# Antibody substitutions against mouse RNA-binding protein 12B-A

An arginine on a loop of mouse RNA-binding protein 12B-A (Rbm12b1) lay against a tyrosine and a glutamate of the starting antibody Fv, offering both a long side chain to pack against and a positive charge to pair with. All structures, and every verdict on whether a substitution strengthened, weakened or preserved binding, were computed rather than measured.

Target sequence: FYVHLKNLSLNTNKRDLRNLFRDTDLTNDQIKFVYKDERRTRYAFVMFKNQKDYNTALGLHKTVLQYRPVLIDPVSR

Starting Fv: VH: QVQLVQSGAEVKKPGASVKVSCKGSGYTFFDFYMHWVRQAPGQRLEWIGEINPSSGSTHYNQKFKGRVTLTVDISASTAYMELSSLRSEDTAVYYCARWEAFYDAFDIWGQGTLVTVSS VL: DVVMTQSPLSLPVTPGEPASISCRSSQSLVWSDDNTHLNWYLQKPGQSPQLLIYGVSNRFSGVPDRFSGSGSGTDFTLKISRVEAEDVGVYYCMQGTRQPATFGQGTKVEIK

Computed backbone of the complex, before any changes:
Amino acid sequence: FYVHLKNLSLNTNKRDLRNLFRDTDLTNDQIKFVYKDERRTRYAFVMFKNQKDYNTALGLHKTVLQYRPVLIDPVSR
Amino acid sequence: QVQLVQSGAEVKKPGASVKVSCKGSGYTFFDFYMHWVRQAPGQRLEWIGEINPSSGSTHYNQKFKGRVTLTVDISASTAYMELSSLRSEDTAVYYCARWEAFYDAFDIWGQGTLVTVSS
Amino acid sequence: DVVMTQSPLSLPVTPGEPASISCRSSQSLVWSDDNTHLNWYLQKPGQSPQLLIYGVSNRFSGVPDRFSGSGSGTDFTLKISRVEAEDVGVYYCMQGTRQPATFGQGTKVEIK
């Protein structure tokens, strides 16, 4: 169960994402920031272990984090 | 409301240096790379380099071979471009441009700073 | 360096008529992540450049739908379906896929 996070602050860290998803059972190894040529992008992937947490995460779509609404989309695969 | 405001026009002699400022307002300054681009009269736009305001990390176009230095003052929300060993070919309008990593594009440009290098 | 070549360099247009601008790169702009960083900018007389199209085909906020971008690999096109007087200026393609970022020569669009 993967979601694609978009529009992140370039300074968002894994602790910020754990706090955003605090109603799920999320650990750092489930979070992968996307890099391009060693530069941070505004993208990340998060894996959820169950459907409940995955649905909870999708419900947070457009929540503001560090002055930016985080876009949360299902991953098709 | 998001703006980049650059310092005024400069006239320099060959061999001198120039430092152009670019003040950002209306946004979180450190969350966007700042790039510098120039346009000589009748010529295409030319990329100079980029700086990450959060880390100070820079990348430069090799054409400028150590003549350019990009810096930031985060407390002033201001980026600087210093170009040394000026030549007449450096006469151009110099732009700062904010890179929006969401689009991978320059979404906001400064008004430009004319630098004239003449003997 | 990736060389960006625009055609035509000058494009006089009658208002209400379509316009088409070609941009070709000396190397493929497809990166390993399948993203193509090909952008179009308009520099109106006396102004700074402004973003029109990002990622080949996406209109930036506030850009009218008469502007469209297309292409892939090395061959890209900007189209204006019906040119208006406010569309005059110099259009630049830009690649950001490979450093250094490089721009085309520009296409000057003007009303004839």

Numbering runs sequentially along each chain and follows no antibody scheme. The arginine was target R39, in a loop that also held K36, D37, E38 and R42. Elsewhere, CDR-H1 met target S9, L10 and N11, while CDR-H3 reached the target strand residues Y43, R68 and L71. Each trial was built on and compared with the baseline, meaning the best design up to that point.

## Trial 1: heavy-chain E50W

Introducing heavy-chain E50W was predicted to lower binding sharply. The glutamate, in CDR-H2, had rested against target R39 and formed a salt bridge with it. With tryptophan, the antibody could not be placed reliably on the target. Lost charge, added bulk or both may have been responsible, and E50 stayed.

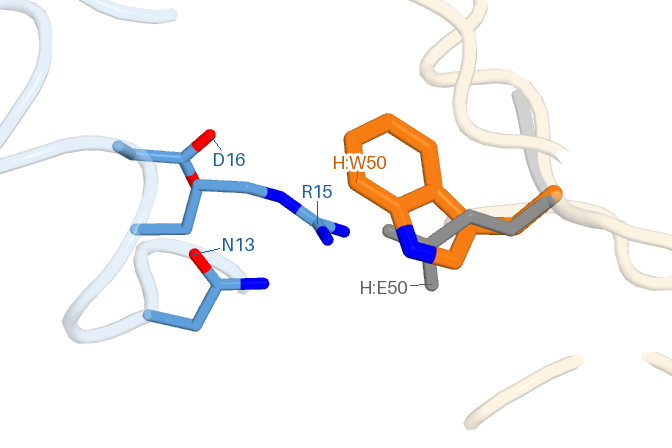
Heavy-chain E50W near target N13, R15 and D16, with the old binder laid onto the new pose, the old side chain in gray, the new one in orange and target residues in blue. The close-ups each come from a single predicted structure, whose polar contacts are dashed; some don't hold up in repeat predictions, and the text doesn't count them.

## Trial 2: heavy-chain F32Y + light-chain H37Y

With heavy-chain F32Y + light-chain H37Y in place, predicted binding was stronger than for the baseline. In CDR-H1, F32 had only grazed target R42 and R68, whereas tyrosine, which adds a hydroxyl to the same ring, hydrogen-bonded to R68. In CDR-L1, Y37 kept the histidine's packing against target K36 but lost its hydrogen bond. The backbones of light-chain G96 and T97 now bonded to that lysine.

Because the substitutions came together, neither could be credited alone. Both entered the baseline.

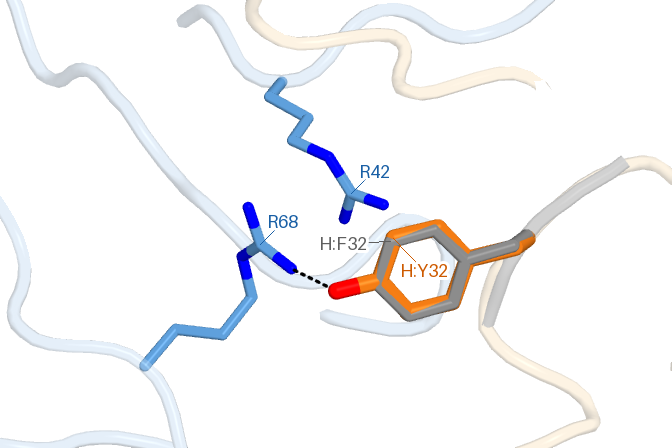
Heavy-chain F32Y with target R42 and R68.

## Trial 3: light-chain W31Y

Next to the baseline, the light-chain W31Y variant was predicted to bind about equally well. Either ring at this CDR-L1 position lay against target K36 and D37, and tyrosine added hydrogen bonds to the side chain and backbone of D37. Meanwhile, heavy-chain D31 gained a salt bridge to target R68 and lost its hydrogen bond to target N11. The new bonds may have done little more than replace bonds to water. The tryptophan was retained.

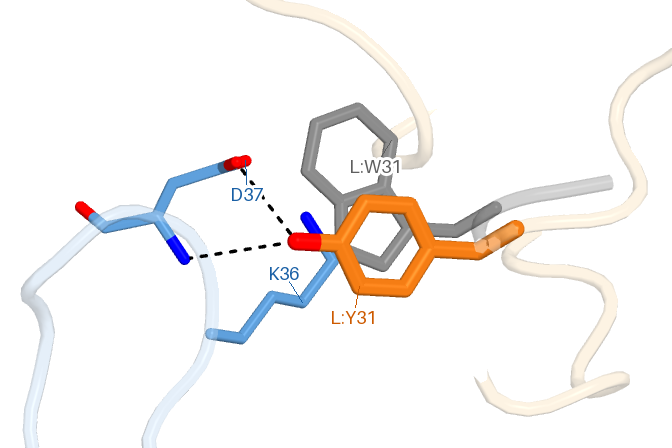
Light-chain W31Y with target K36 and D37.

## Trial 4: heavy-chain F30D

The computed effect of heavy-chain F30D was to reduce binding greatly. This CDR-H1 phenylalanine had packed against target N11, and the aspartate variant gave no trustworthy binding arrangement. A short, charged side chain probably could not replace the ring's broad surface, so the baseline kept F30.

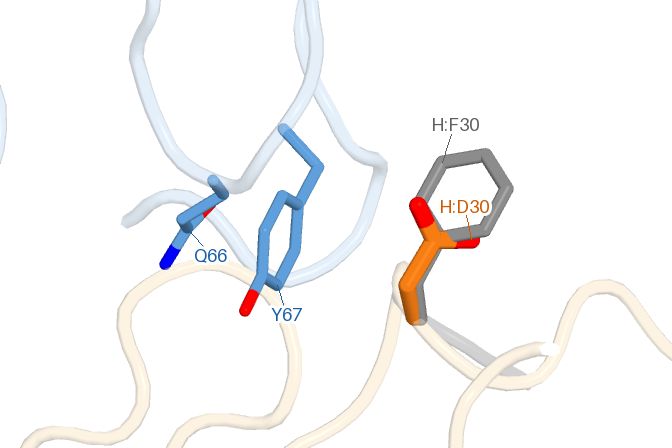
Heavy-chain F30D near target Q66 and Y67, with the old binder overlaid on the new pose.

## Trial 5: heavy-chain H59W

Following heavy-chain H59W, the modelled complex was about as stable as before. The CDR-H2 histidine had scarcely reached target R39, while the larger tryptophan packed against it. Other contacts shifted both ways: heavy-chain Y33, for example, gained a hydrogen bond to the backbone of target R40, while light-chain T97 lost its bond to target K36. Gains and losses may have cancelled, and the substitution was not carried forward.

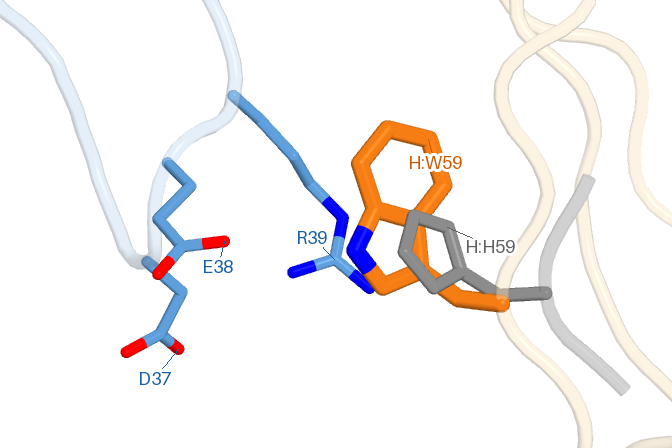
Heavy-chain H59W with target D37, E38 and R39.

## Trial 6: heavy-chain H59D

Introducing heavy-chain H59D was predicted to weaken binding severely. An acid might seem a natural partner for target R39, which the histidine had brushed, yet no dependable pose emerged. The same target loop carries D37 and E38, so repulsion from those acids was a plausible cause. The baseline was unchanged.

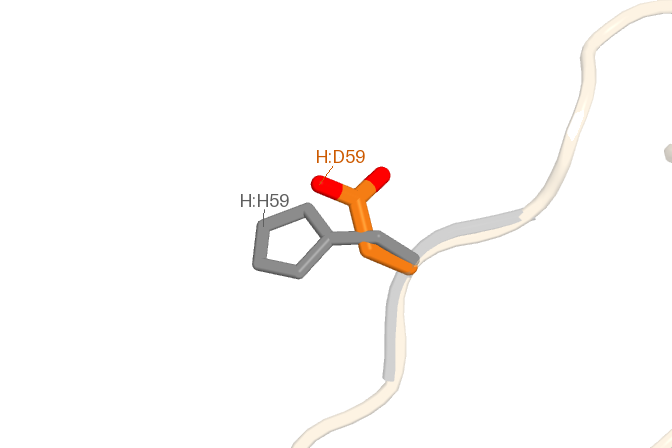
Heavy-chain H59D, with the old binder laid onto the new pose and no target residue close enough to draw.

## Trial 7: heavy-chain D31N

Compared with the baseline, the heavy-chain D31N variant was predicted to bind far worse. From CDR-H1, the aspartate had hydrogen-bonded to target S9, N11 and the backbone of L10. It had also held target R42 through a salt bridge and a bond from its own backbone.

Asparagine has nearly the same shape but no charge, and the variant could not be positioned with confidence. The network therefore seemed to depend on the carboxylate, and D31 stayed.

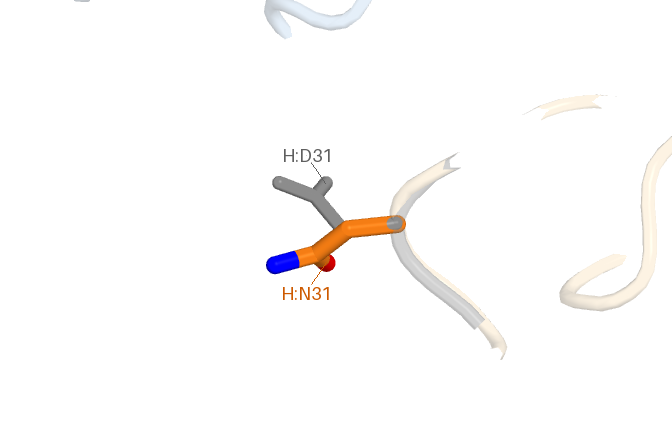
Heavy-chain D31N, with the old binder superimposed on the new pose and no target residue within drawing range.

## Trial 8: heavy-chain H59R

What heavy-chain H59R did to predicted binding was improve it. Where histidine had made only glancing contact with target R39, arginine packed against it and reached target D37, forming a salt bridge and a hydrogen bond to its backbone. Light-chain T97 lost its bond to target K36.

Pairing with D37 apparently outweighed the closeness of the like charge on R39. That reading also fitted the indifference to neutral tryptophan and the penalty for aspartate. R59 joined the baseline.

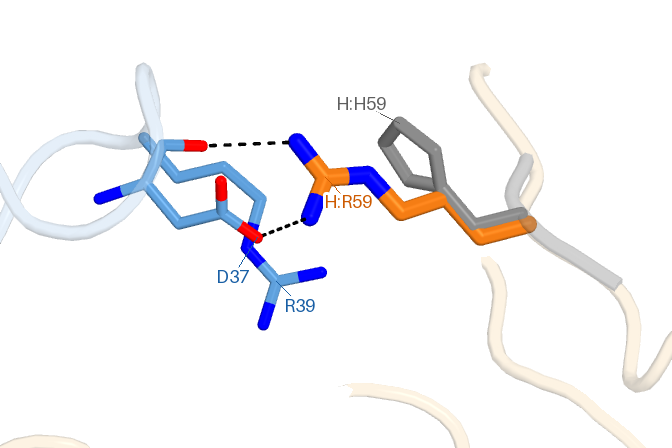
Heavy-chain H59R with target D37 and R39.

## Trial 9: light-chain A101W

Following light-chain A101W, the computed stability of the complex was essentially unchanged. The CDR-L3 alanine had made no consistent target contact, and tryptophan only skimmed target R39. Heavy-chain F102 gained packing against target K6, while heavy-chain S54 lost its hydrogen bond to target N11. The extra bulk brought no clear benefit and was not kept.

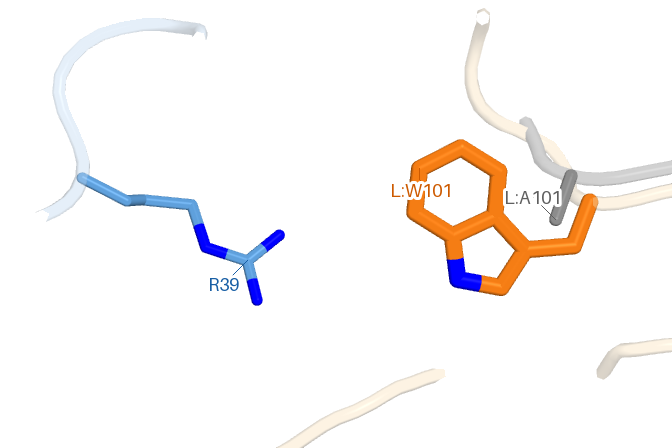
Light-chain A101W with target R39.

## Trial 10: heavy-chain E50Q

With heavy-chain E50Q in place, predicted binding was much weaker than for the baseline. Glutamine is close to glutamate in size but cannot form its salt bridge with target R39, and the variant's placement was uncertain. This pointed to charge more directly than the tryptophan trial had, since almost no bulk was added. E50 remained.

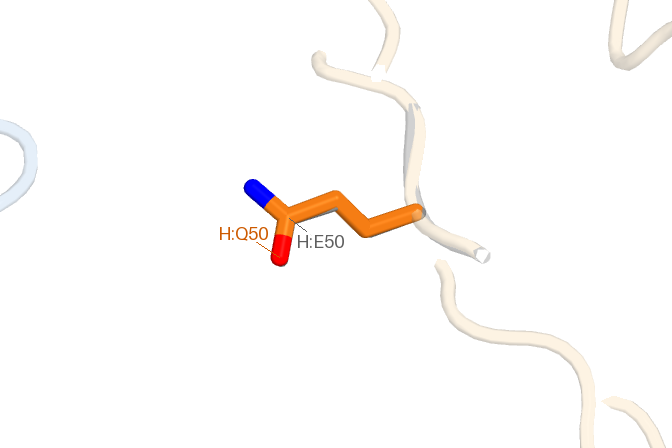
Heavy-chain E50Q, with the old binder overlaid on the new pose and no target residue near enough to show.

## Trial 11: light-chain A101Y

Introducing light-chain A101Y was predicted to raise binding. Tyrosine lightly touched target R39, where alanine had lacked any steady contact. The backbone of light-chain T97 regained its hydrogen bond to target K36, and heavy-chain S54 lost its bond to target N11.

Such slight direct contact did not explain the gain, though tyrosine may have supported CDR-L3 in a way that tryptophan did not. Y101 became part of the baseline.

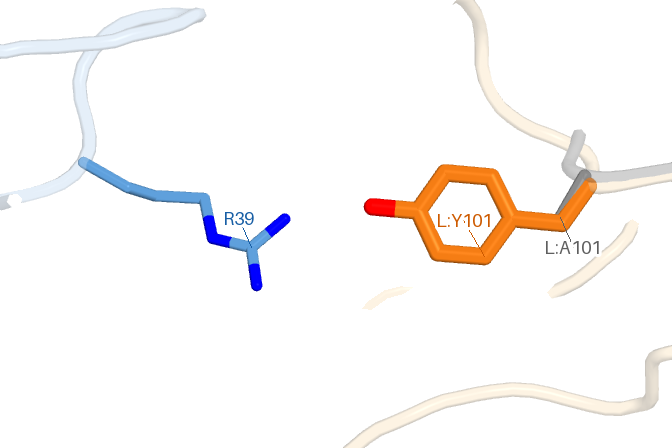
Light-chain A101Y with target R39.

## Trial 12: heavy-chain Y32G

With heavy-chain Y32G in place, modelled binding was far weaker. The hydrogen bond to target R68 disappeared, and glycine made only marginal contact with target L10 and R42. Heavy-chain F102 also lost its packing and backbone hydrogen bond with target Y43, and new contacts around target L10 and N11 did not compensate. The ring probably helped organize neighboring loops, which a flexible glycine could not do. Y32 was retained.

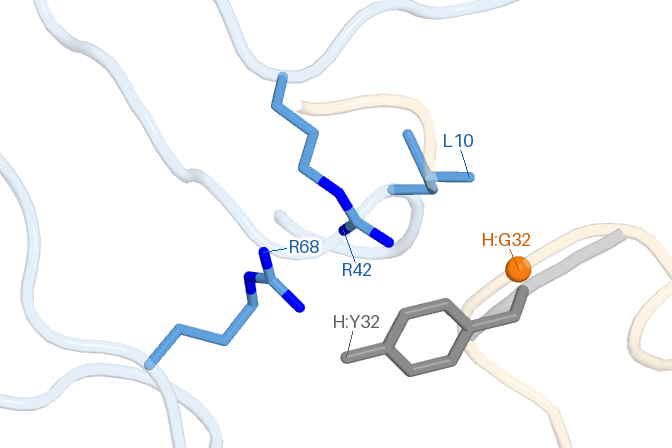
Heavy-chain Y32G with target L10, R42 and R68.

## Trial 13: heavy-chain E50D

Next to the baseline, the heavy-chain E50D variant was expected to bind about equally well. The shorter acid preserved the salt bridge to target R39. Among the surrounding adjustments, the backbone of heavy-chain S57 gained a hydrogen bond to R39, while heavy-chain R59 lost its bond to the backbone of target D37. Taken with the glutamine and tryptophan results, this suggested that charge mattered more than length. The baseline kept glutamate.

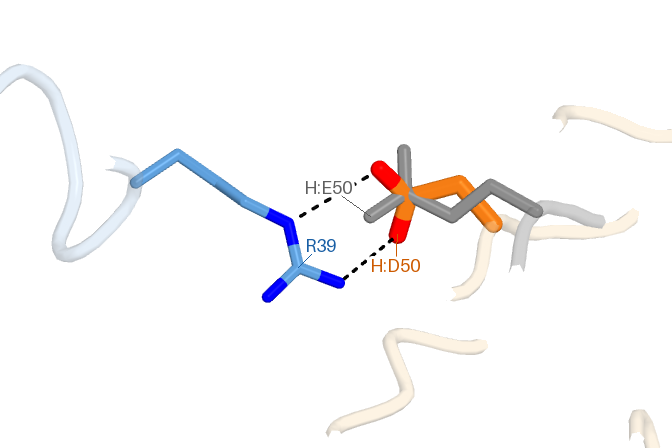
Heavy-chain E50D with target R39.

## Trial 14: light-chain Y101E

The predicted effect of light-chain Y101E was to reduce binding. Glutamate formed a salt bridge with target R39, which tyrosine had merely brushed, and polar contacts appeared elsewhere. However, packing was lost between heavy-chain R59 and target R39, heavy-chain F102 and target Y43, and light-chain W31 and target D37. With R39 already paired to heavy-chain E50, another acid may have offered too little to cover those losses. Tyrosine stayed.

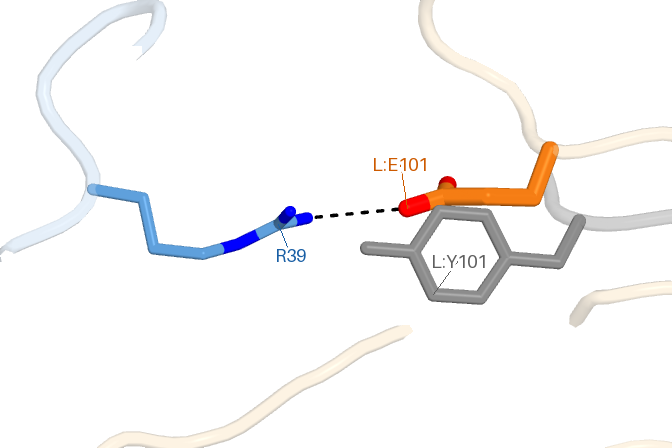
Light-chain Y101E with target R39.

## Trial 15: heavy-chain R59D

Following heavy-chain R59D, the modelled complex was far less stable. The reversal of charge removed the arginine that had paired with target D37 and lain against target R39, and no reliable pose was found. As with H59D, an acid near target D37 and E38 was probably repelled. R59 was kept.

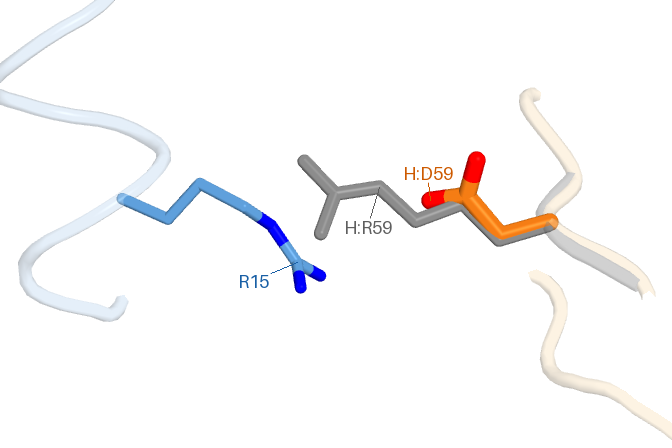
Heavy-chain R59D near target R15, with the old binder laid onto the new pose.

## The highest-ranked design

The best design came from trial 11 and carried heavy-chain F32Y + H59R and light-chain H37Y + A101Y. Its predicted binding was far better than that of the starting Fv, and its interface was modelled with confidence.

Final Fv: VH: QVQLVQSGAEVKKPGASVKVSCKGSGYTFFDYYMHWVRQAPGQRLEWIGEINPSSGSTRYNQKFKGRVTLTVDISASTAYMELSSLRSEDTAVYYCARWEAFYDAFDIWGQGTLVTVSS VL: DVVMTQSPLSLPVTPGEPASISCRSSQSLVWSDDNTYLNWYLQKPGQSPQLLIYGVSNRFSGVPDRFSGSGSGTDFTLKISRVEAEDVGVYYCMQGTRQPYTFGQGTKVEIK

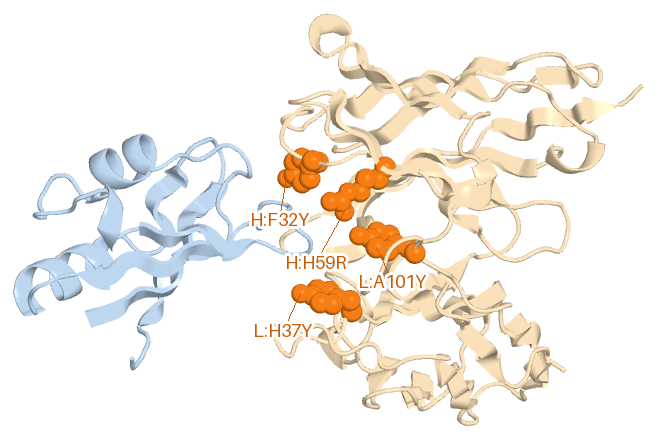
The whole final complex, with the target in pale blue, the binder in pale orange and side chains that differ from the start as orange spheres.

## What this target wants from a binder

The predictions favored charges matched to individual target residues: aspartate at heavy-chain 31 for R42 and the S9 to N11 stretch, either acid at heavy-chain 50 for R39, and arginine at heavy-chain 59 for D37. Heavy-chain E100 paired with target R42 and R68, although it was never varied.

They also favored aromatic rings around those charges: phenylalanine at heavy-chain 30, tyrosine at light-chain 101, and the jointly introduced tyrosines at heavy-chain 32 and light-chain 37. Light-chain 31 accepted tryptophan or tyrosine. Further packing, untested by substitution, came from heavy-chain Y33 against target L10 and R39, and from heavy-chain F102 against target N7, Y43 and L71.

The predictions argued against neutralizing heavy-chain D31 or E50, reducing heavy-chain 32 to glycine, or placing an acid at heavy-chain 30, heavy-chain 59 or light-chain 101. Even on this arginine-rich surface, an added acid appeared unhelpful when it approached the target's own acids or came at the cost of packing.